The target is 4-carboxymuconolactone decarboxylase from Actinomycetota: MGKFDDLPETRRRGLEKMEQVYGFDMTDGSGDFFRYTADHLFAEIWERPGLTDRDRRLLLIGMLAGQGAADVLGIQVPAAHAAGELDDEALREIVVFLSHYAGWPQGARLNSIVEETIAKARRHRGDAG

The starting binder was this nanobody, numbered sequentially rather than by an antibody scheme: EVQLVESGGGVVQPGRSLRLSCAASGFGILPYFMHWVRQAPGKGLEWIGYIIIFDSTKYNPSLKSLVTISRDDSTNTLYLQMNSLRAEDTAIYYCAKTDLWNKHPRERYYFDYWGKGTLVTVSS

Here is the predicted structure of the unmutated complex.
Amino acid sequence: MGKFDDLPETRRRGLEKMEQVYGFDMTDGSGDFFRYTADHLFAEIWERPGLTDRDRRLLLIGMLAGQGAADVLGIQVPAAHAAGELDDEALREIVVFLSHYAGWPQGARLNSIVEETIAKARRHRGDAG
Amino acid sequence: EVQLVESGGGVVQPGRSLRLSCAASGFGILPYFMHWVRQAPGKGLEWIGYIIIFDSTKYNPSLKSLVTISRDDSTNTLYLQMNSLRAEDTAIYYCAKTDLWNKHPRERYYFDYWGKGTLVTVSS
């Protein structure tokens, strides 16, 4: 039995998509902001066929780097890596590319997030081996 | 400098409620698993629960009906509401932060930073 089976279909799909994108368990929420996030952004916009999840992830990383939103980059980068969307090489290429467009101070912060993500993922593989 | 400061502890009578606060500085709490844990005298750490983005929460099943975790992003503060306190709730209460490295952080309590704790004593 799925944990969202008692919810309306649209809300269930939205919450499941949020879990896929963020990489952690979600709980249902209330209020209009949450409704538009779950029922529309994740249930509908993230599911449009014209872009893949990886494409949307790249757009978000670029936007967040440009805005200097390092806290939220700390969610998106590890989530993309753990989902298999962006491997070590891709993440490092993103740092190089975005440093030239978003500026080197923001590039340096993104680089820190990327290298920490890679290092921690390698430690987890080593721990499992 | 990353810092977590708990407050709101003290001596309370059984059956009362208490709200603890954890003020974070040096980082924004939004993208992290923010946890409450406690340690009773002579006992190990007991995980209470966490909160993450979108106010998504998870609780220790044995405490779920007695506690509520919330946060205020505008003041960068984490809260623990405890109800119907009993003598066994006497403990030092800590807030803690976890990165998103582990998809199931409650299964492994690898906290990056800890507060100094606030003592709650429940006595008649």

The site on the target includes a loop from Gly23 to Gly29, which carries the hydrophobic Phe24 and Met26. Helices add further nonpolar surface, including Met18, Tyr22, Phe34, Ile75, Pro78 and Ala79, along with the polar side chains of Asp71, Lys120 and His124. All structures and binding effects described here were computed, and none has been tested by experiment.

## Variant 1: Pro31Ser

Pro31Ser put a small polar residue in CDR1, the nanobody's first binding loop. The starting design could not be placed reliably on the target, so the proline had no assignable contacts. Predicted binding was essentially unchanged, and the starting design was kept. The variant's placement was also uncertain.

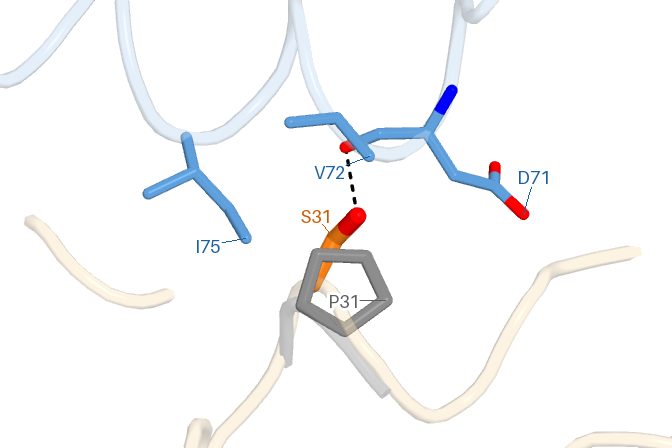
Pro31Ser, with the old side chain in gray, the new one in orange, and target Asp71, Val72 and Ile75 in blue. In every panel, a dashed line is a polar contact in that particular model; only those that persist from model to model count as bonds in the text.

## Variant 2: Thr57Ala/Trp101Leu

Thr57Ala/Trp101Leu shortened side chains in CDR2 and CDR3, neither with known partners on the target. The pair was predicted to be tolerated but brought no gain and was not kept. Without a dependable model of the complex, this said little about either residue's role.

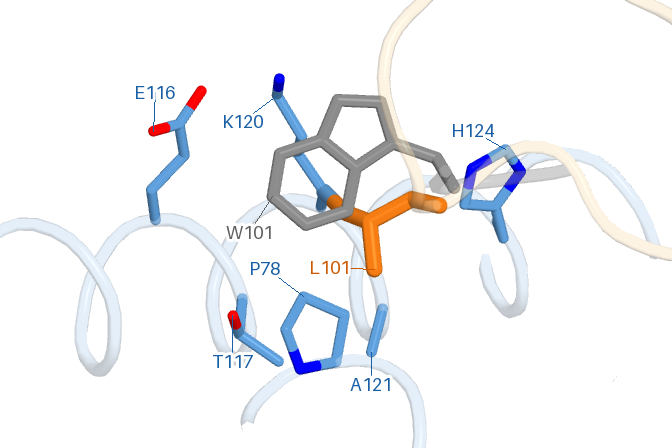
The Trp101Leu replacement, with target Pro78, Lys120 and His124 among the residues drawn.

## Variant 3: Phe33Leu

Phe33Leu exchanged an aromatic ring in CDR1, whose contacts were undefined, for a smaller branched side chain. The result was a poorer predicted binder and was set aside. Its position on the target remained unresolved, so no contact explains the loss.

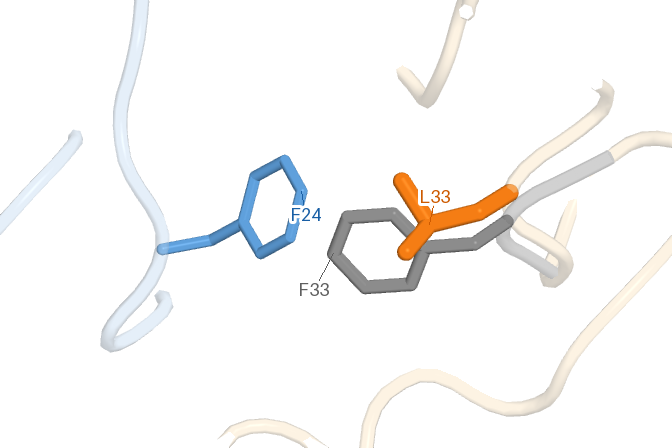
The binder's Phe33Leu replacement beside target Phe24.

## Variant 4: Lys58Tyr

In CDR2, Lys58Tyr traded a positive charge with no established partner for an aromatic ring. This was predicted to be harmful. The charge may have been useful near an acidic part of the target, but the complex was too uncertain to show it.

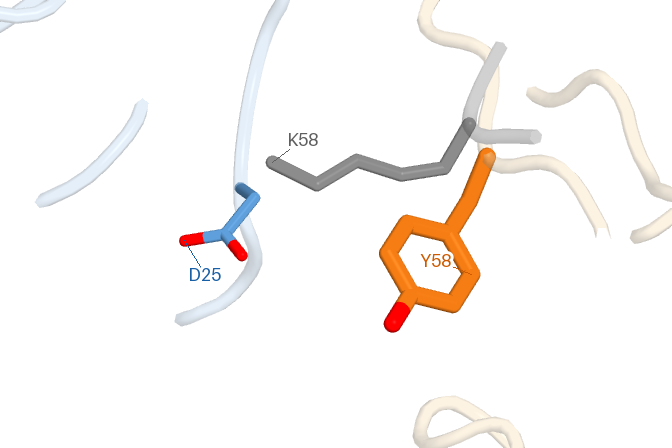
Lys58Tyr shown with target Asp25.

## Variant 5: Phe33Trp/Asp112Lys

Phe33Trp/Asp112Lys enlarged the CDR1 ring and reversed a charge in CDR3, again at positions without assignable contacts. Together they were predicted to be damaging, leaving the starting design as the best so far. No reliable binding geometry emerged, and the loss cannot be assigned to either replacement alone.

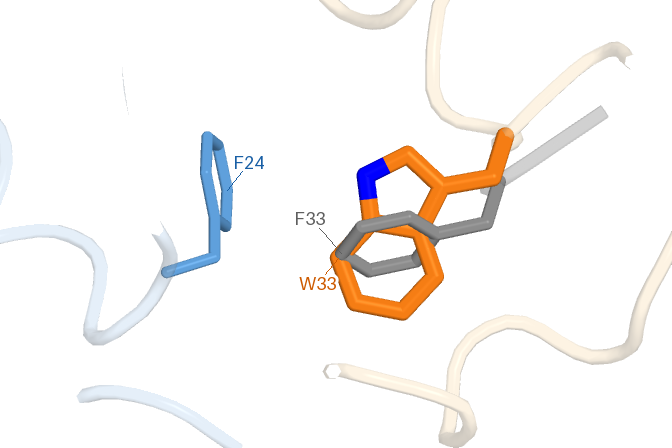
The binder's Phe33Trp replacement beside target Phe24.

## Variant 6: Ser56Leu

Ser56Leu replaced a small polar CDR2 residue, its contacts unknown, with a larger hydrophobic one. This variant was a better predicted binder and became the best design so far. The nanobody now took up a defined position, with Leu56 resting against target Phe34. Leucine probably helped by covering an aromatic surface that serine is too short and polar to bury well.

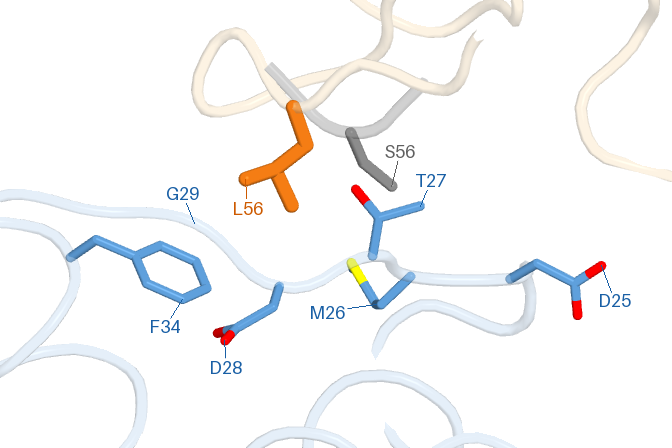
Ser56Leu with target Phe34 and the target loop from Asp25 to Gly29.

## Variant 7: Phe54Ser

Phe54Ser removed a CDR2 ring that, in the Leu56 design, nestled among target Met18, Tyr22, Phe33, Phe34 and Thr37. The replacement was predicted to be severely damaging. The nanobody could no longer be placed with confidence, which suggests that filling this largely hydrophobic pocket anchored the complex.

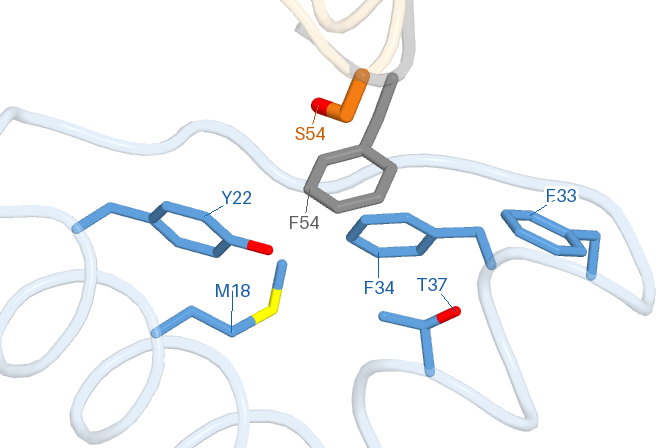
Phe54Ser laid onto the earlier design's pose, with target Met18, Tyr22, Phe33, Phe34 and Thr37.

## Variant 8: Pro31Ser

Pro31Ser was tried again, now in the Leu56 design, where the proline lay against target Ile75. This time it was predicted to be helpful and was carried forward. Ser31 formed a hydrogen bond to the backbone of target Asp71, and binder Trp101 gained contact with target Gly23. The new bond, or the release of proline's constraint on the loop, may account for the gain. A replacement that made no difference in a poorly defined complex mattered once Leu56 was present.

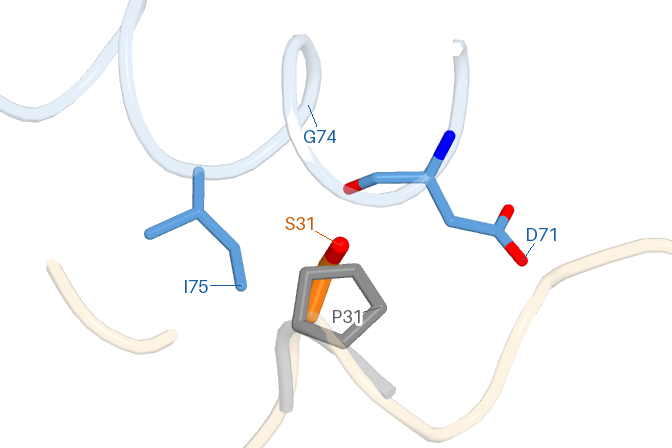
Pro31Ser with target Asp71, Gly74 and Ile75.

## Variant 9: Phe54Tyr

Phe54Tyr added a hydroxyl to the CDR2 ring that touched target Met18, Tyr22, Phe34 and Thr37. The variant was a far poorer predicted binder and lost its defined placement. The pocket probably had neither room nor a hydrogen-bond partner for the hydroxyl. Like the serine result, this points to a need for a closely fitting nonpolar group.

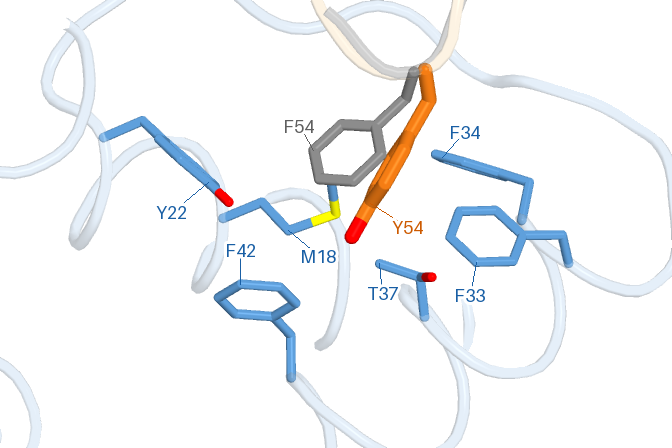
Phe54Tyr superimposed on the earlier design's pose, among target Met18, Tyr22, Phe33, Phe34, Thr37 and Phe42.

## Variant 10: Trp101Arg

Trp101Arg altered a CDR3 residue that hydrogen-bonded to the backbone of target Tyr22 and lay across target Gly23, Phe24, Ile75, Pro78, Ala79 and Ala82. It was predicted to be very harmful. Arginine kept only the Ala82 contact, while binder Leu56 lost its packing with target Met26, as did binder Asn102 with target His124. A flexible, charged side chain was probably a poor substitute for a broad indole ring on this nonpolar patch.

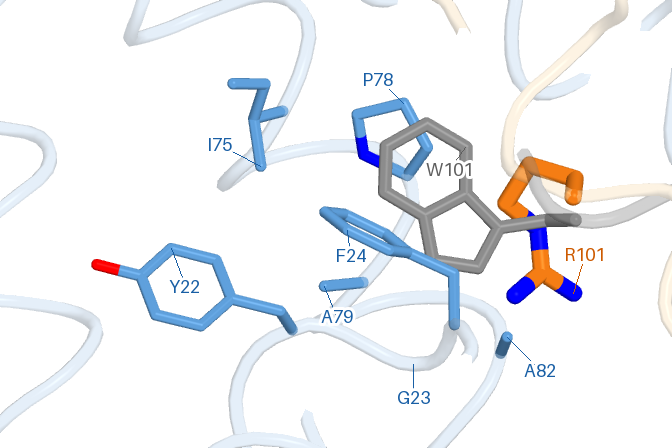
Trp101Arg with target Tyr22, Gly23, Phe24, Ile75, Pro78, Ala79 and Ala82.

## Variant 11: Ile53Met

Ile53Met put a longer, unbranched side chain where CDR2 met target Phe24 and Ile75. A poorer predicted binder resulted. Methionine kept those partners and also reached target Tyr22, but binder Asn102 no longer rested on target His124. The stiffer isoleucine may have fitted better, and an added contact evidently did not guarantee a gain.

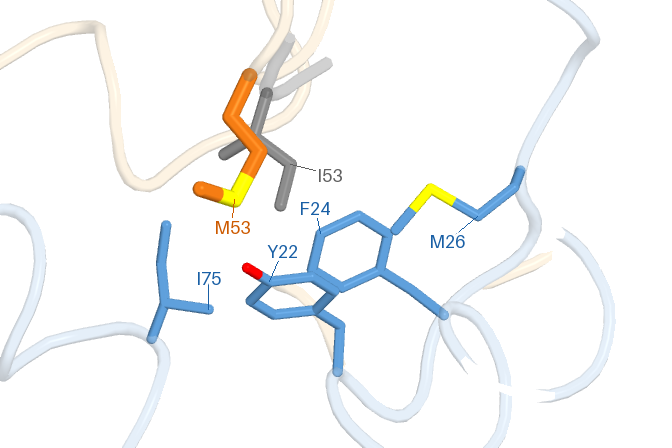
Ile53Met with target Tyr22, Phe24, Met26 and Ile75.

## Variant 12: Leu100Phe

Leu100Phe enlarged a CDR3 residue that leaned on target Phe24. The change was predicted to be highly damaging, and the model no longer settled on a trustworthy complex. One plausible reason is that the rigid ring crowded target Phe24 or displaced the binder's neighboring Trp101.

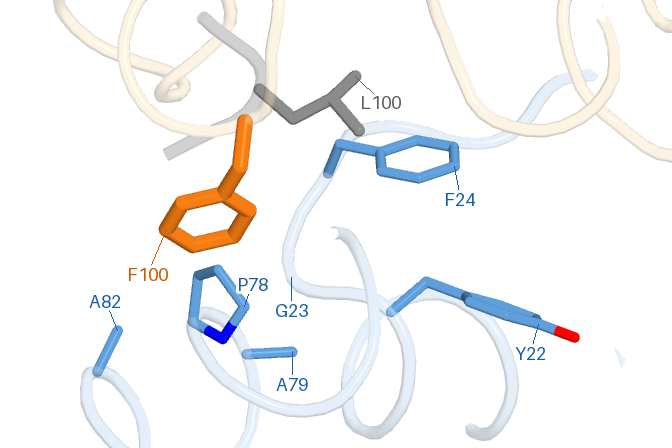
Leu100Phe with target Tyr22, Gly23, Phe24, Pro78, Ala79 and Ala82.

## Variant 13: Gly28Ser/Phe33Lys

Gly28Ser/Phe33Lys changed two CDR1 positions, where the glycine had no consistent target contact and the phenylalanine only grazed target Asp25. The pair was predicted to be advantageous and joined Leu56 and Ser31 in the best design so far. Ser28 just brushed target Asp71, Lys33 found no lasting partner, and binder Asn102 lost its packing against target His124. These contacts do not explain the gain, and neither replacement was tried alone.

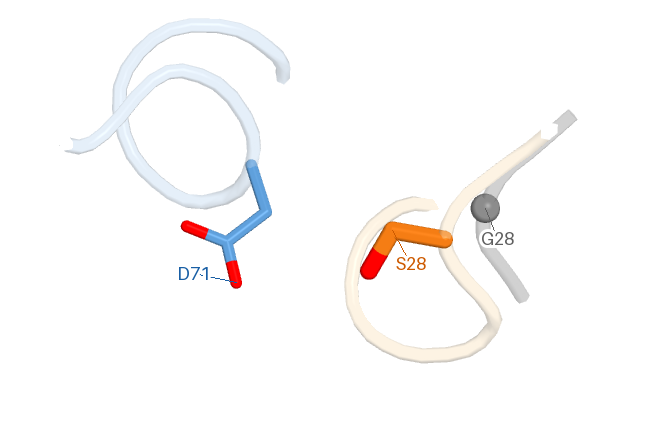
The Gly28Ser replacement beside target Asp71.

## Variant 14: Asp99Gln

Asp99Gln neutralized a CDR3 residue that formed a salt bridge with target Lys120. It was predicted to be harmful. Glutamine made only glancing contact with the lysine, and target Ile75 now touched binder Leu100 instead of binder Ile53. Loss of the charge pair is the likeliest cause, although the shifted packing may have contributed.

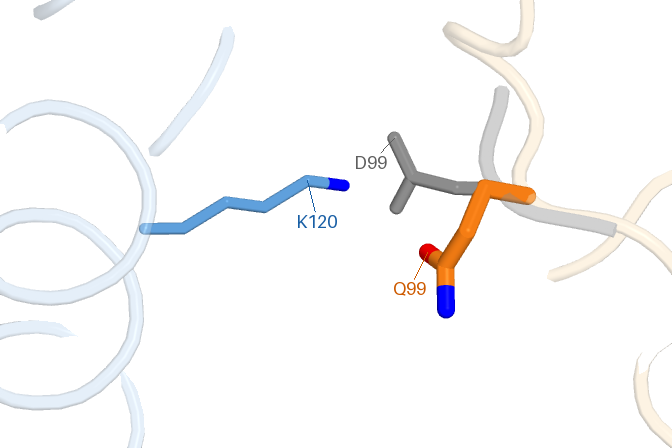
Asp99Gln beside target Lys120.

## Variant 15: Ile52Asn/Phe54Leu

Ile52Asn/Phe54Leu altered CDR2 where the isoleucine touched target Phe24 and Met26 and the phenylalanine sat among target Met18, Tyr22, Phe34 and Thr37. This made a much poorer predicted binder, with no reliable placement. Adding polarity at one position and removing bulk at the other could each have weakened the hydrophobic packing, but their effects cannot be separated.

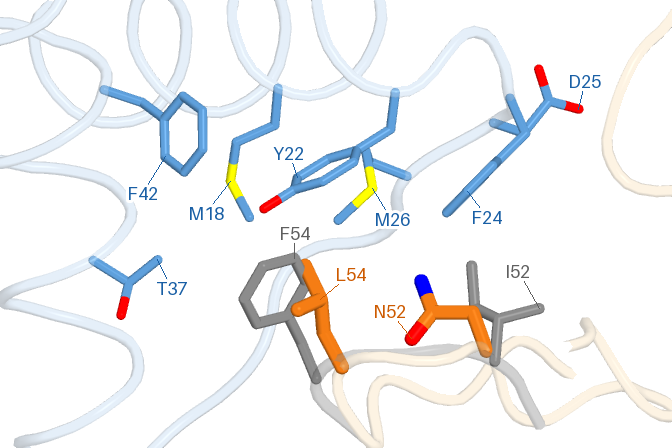
Ile52Asn/Phe54Leu with target Met18, Tyr22, Phe24, Asp25, Met26, Thr37 and Phe42.

## Variant 16: Ser31Asn

Ser31Asn replaced the CDR1 serine that hydrogen-bonded to the backbone of target Asp71. It was predicted to be harmless but no improvement, so serine stayed. Asparagine lay against target Gly74 and Ile75 instead. The hydrogen bond thus seemed replaceable, and the earlier gain here may have owed something to simply removing proline.

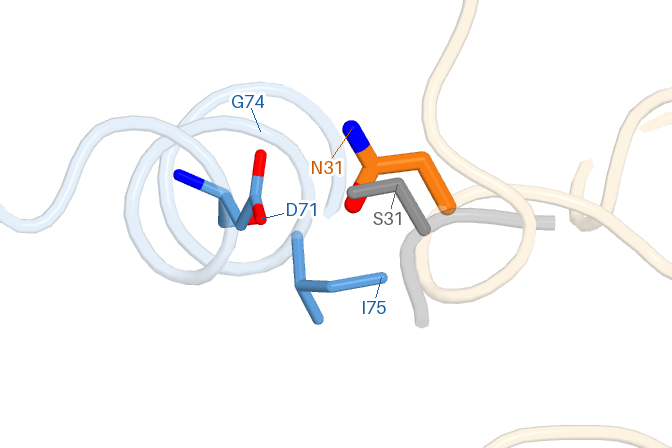
Ser31Asn with target Asp71, Gly74 and Ile75.

## Variant 17: Leu30Phe

Leu30Phe introduced a ring where CDR1 touched target Asp71. Predicted binding stayed about the same, and leucine was retained. Phenylalanine kept that contact and extended to target Val72 and Ile75. The position apparently had room for extra bulk but gained little from it.

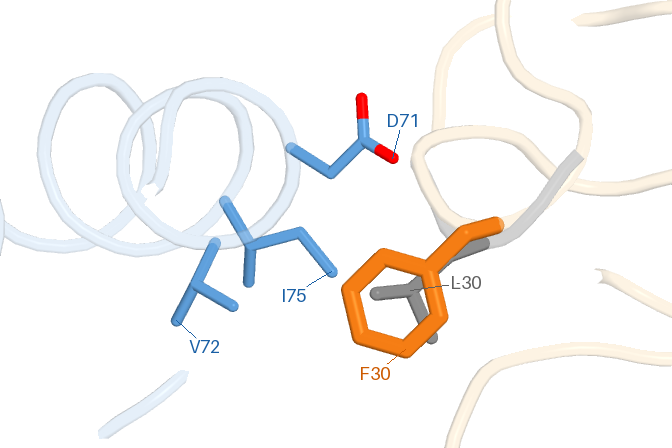
Leu30Phe with target Asp71, Val72 and Ile75.

## Variant 18: His104Lys

His104Lys placed a positive charge at a CDR3 position with no persistent target contact. The replacement was predicted to be tolerated, without benefit, and was not adopted. Lysine did not engage the target either, which probably explains the lack of effect.

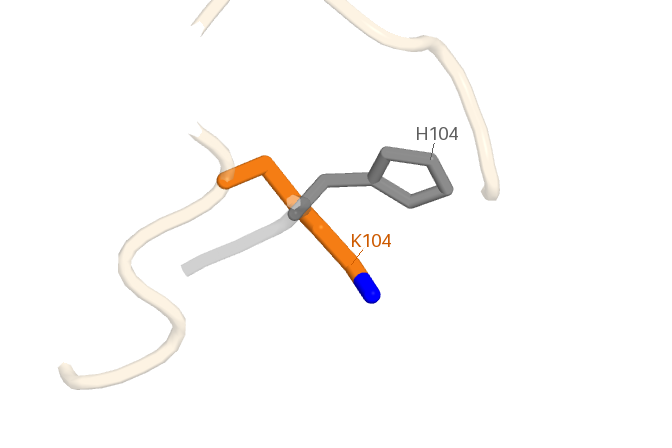
His104Lys, with no target residue near enough to be drawn.

## The best design and what the target favors

The best design overall was variant 13, carrying Gly28Ser/Pro31Ser/Phe33Lys/Ser56Leu relative to the start: EVQLVESGGGVVQPGRSLRLSCAASGFSILSYKMHWVRQAPGKGLEWIGYIIIFDLTKYNPSLKSLVTISRDDSTNTLYLQMNSLRAEDTAIYYCAKTDLWNKHPRERYYFDYWGKGTLVTVSS

It was a far better predicted binder than the starting nanobody, although its modeled interface was only moderately certain.

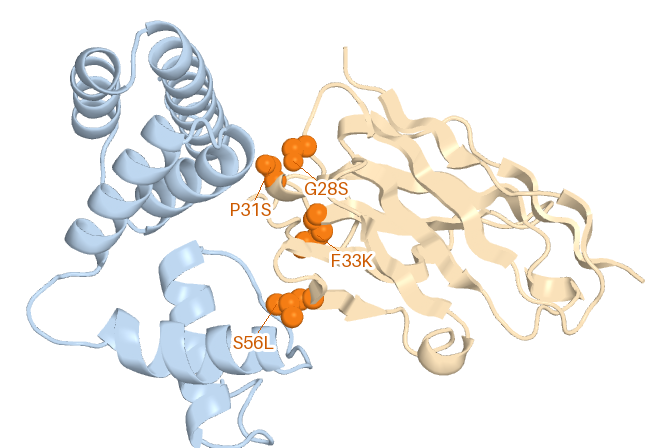
The whole final complex, with the target in pale blue, the binder in pale orange, and side chains that differ from the start as orange spheres.

The predictions favor a closely fitted hydrophobic core built from CDR2 and CDR3. In CDR2, this means phenylalanine at 54 for the pocket of target Met18, Tyr22, Phe34 and Thr37, and leucine at 56 against target Met26, Thr27 and Phe34. Branched aliphatic side chains at binder positions 52, 53 and 100 gather around target Phe24. Tryptophan at 101 spans the target loop and the helical surface of Ile75, Pro78 and Ala79, while bonding to the backbone of target Tyr22.

Around that core, the predictions favor an acidic residue at binder position 99 facing target Lys120, and a small polar residue at 31. Modeled hydrogen bonds from the backbone of binder Thr57 to target Thr27, and from binder Asn102 to target His124, complete the interface, though their value was not isolated. Binder Ser28 and Lys33 are supported only as a pair, while positions 30 and 104 appear to allow some variation. The changes to avoid, by these predictions, are a small or hydroxyl-bearing residue at 54, arginine at 101, an aromatic ring at 100, methionine at 53, loss of the charge at 99, and the combination Ile52Asn/Phe54Leu.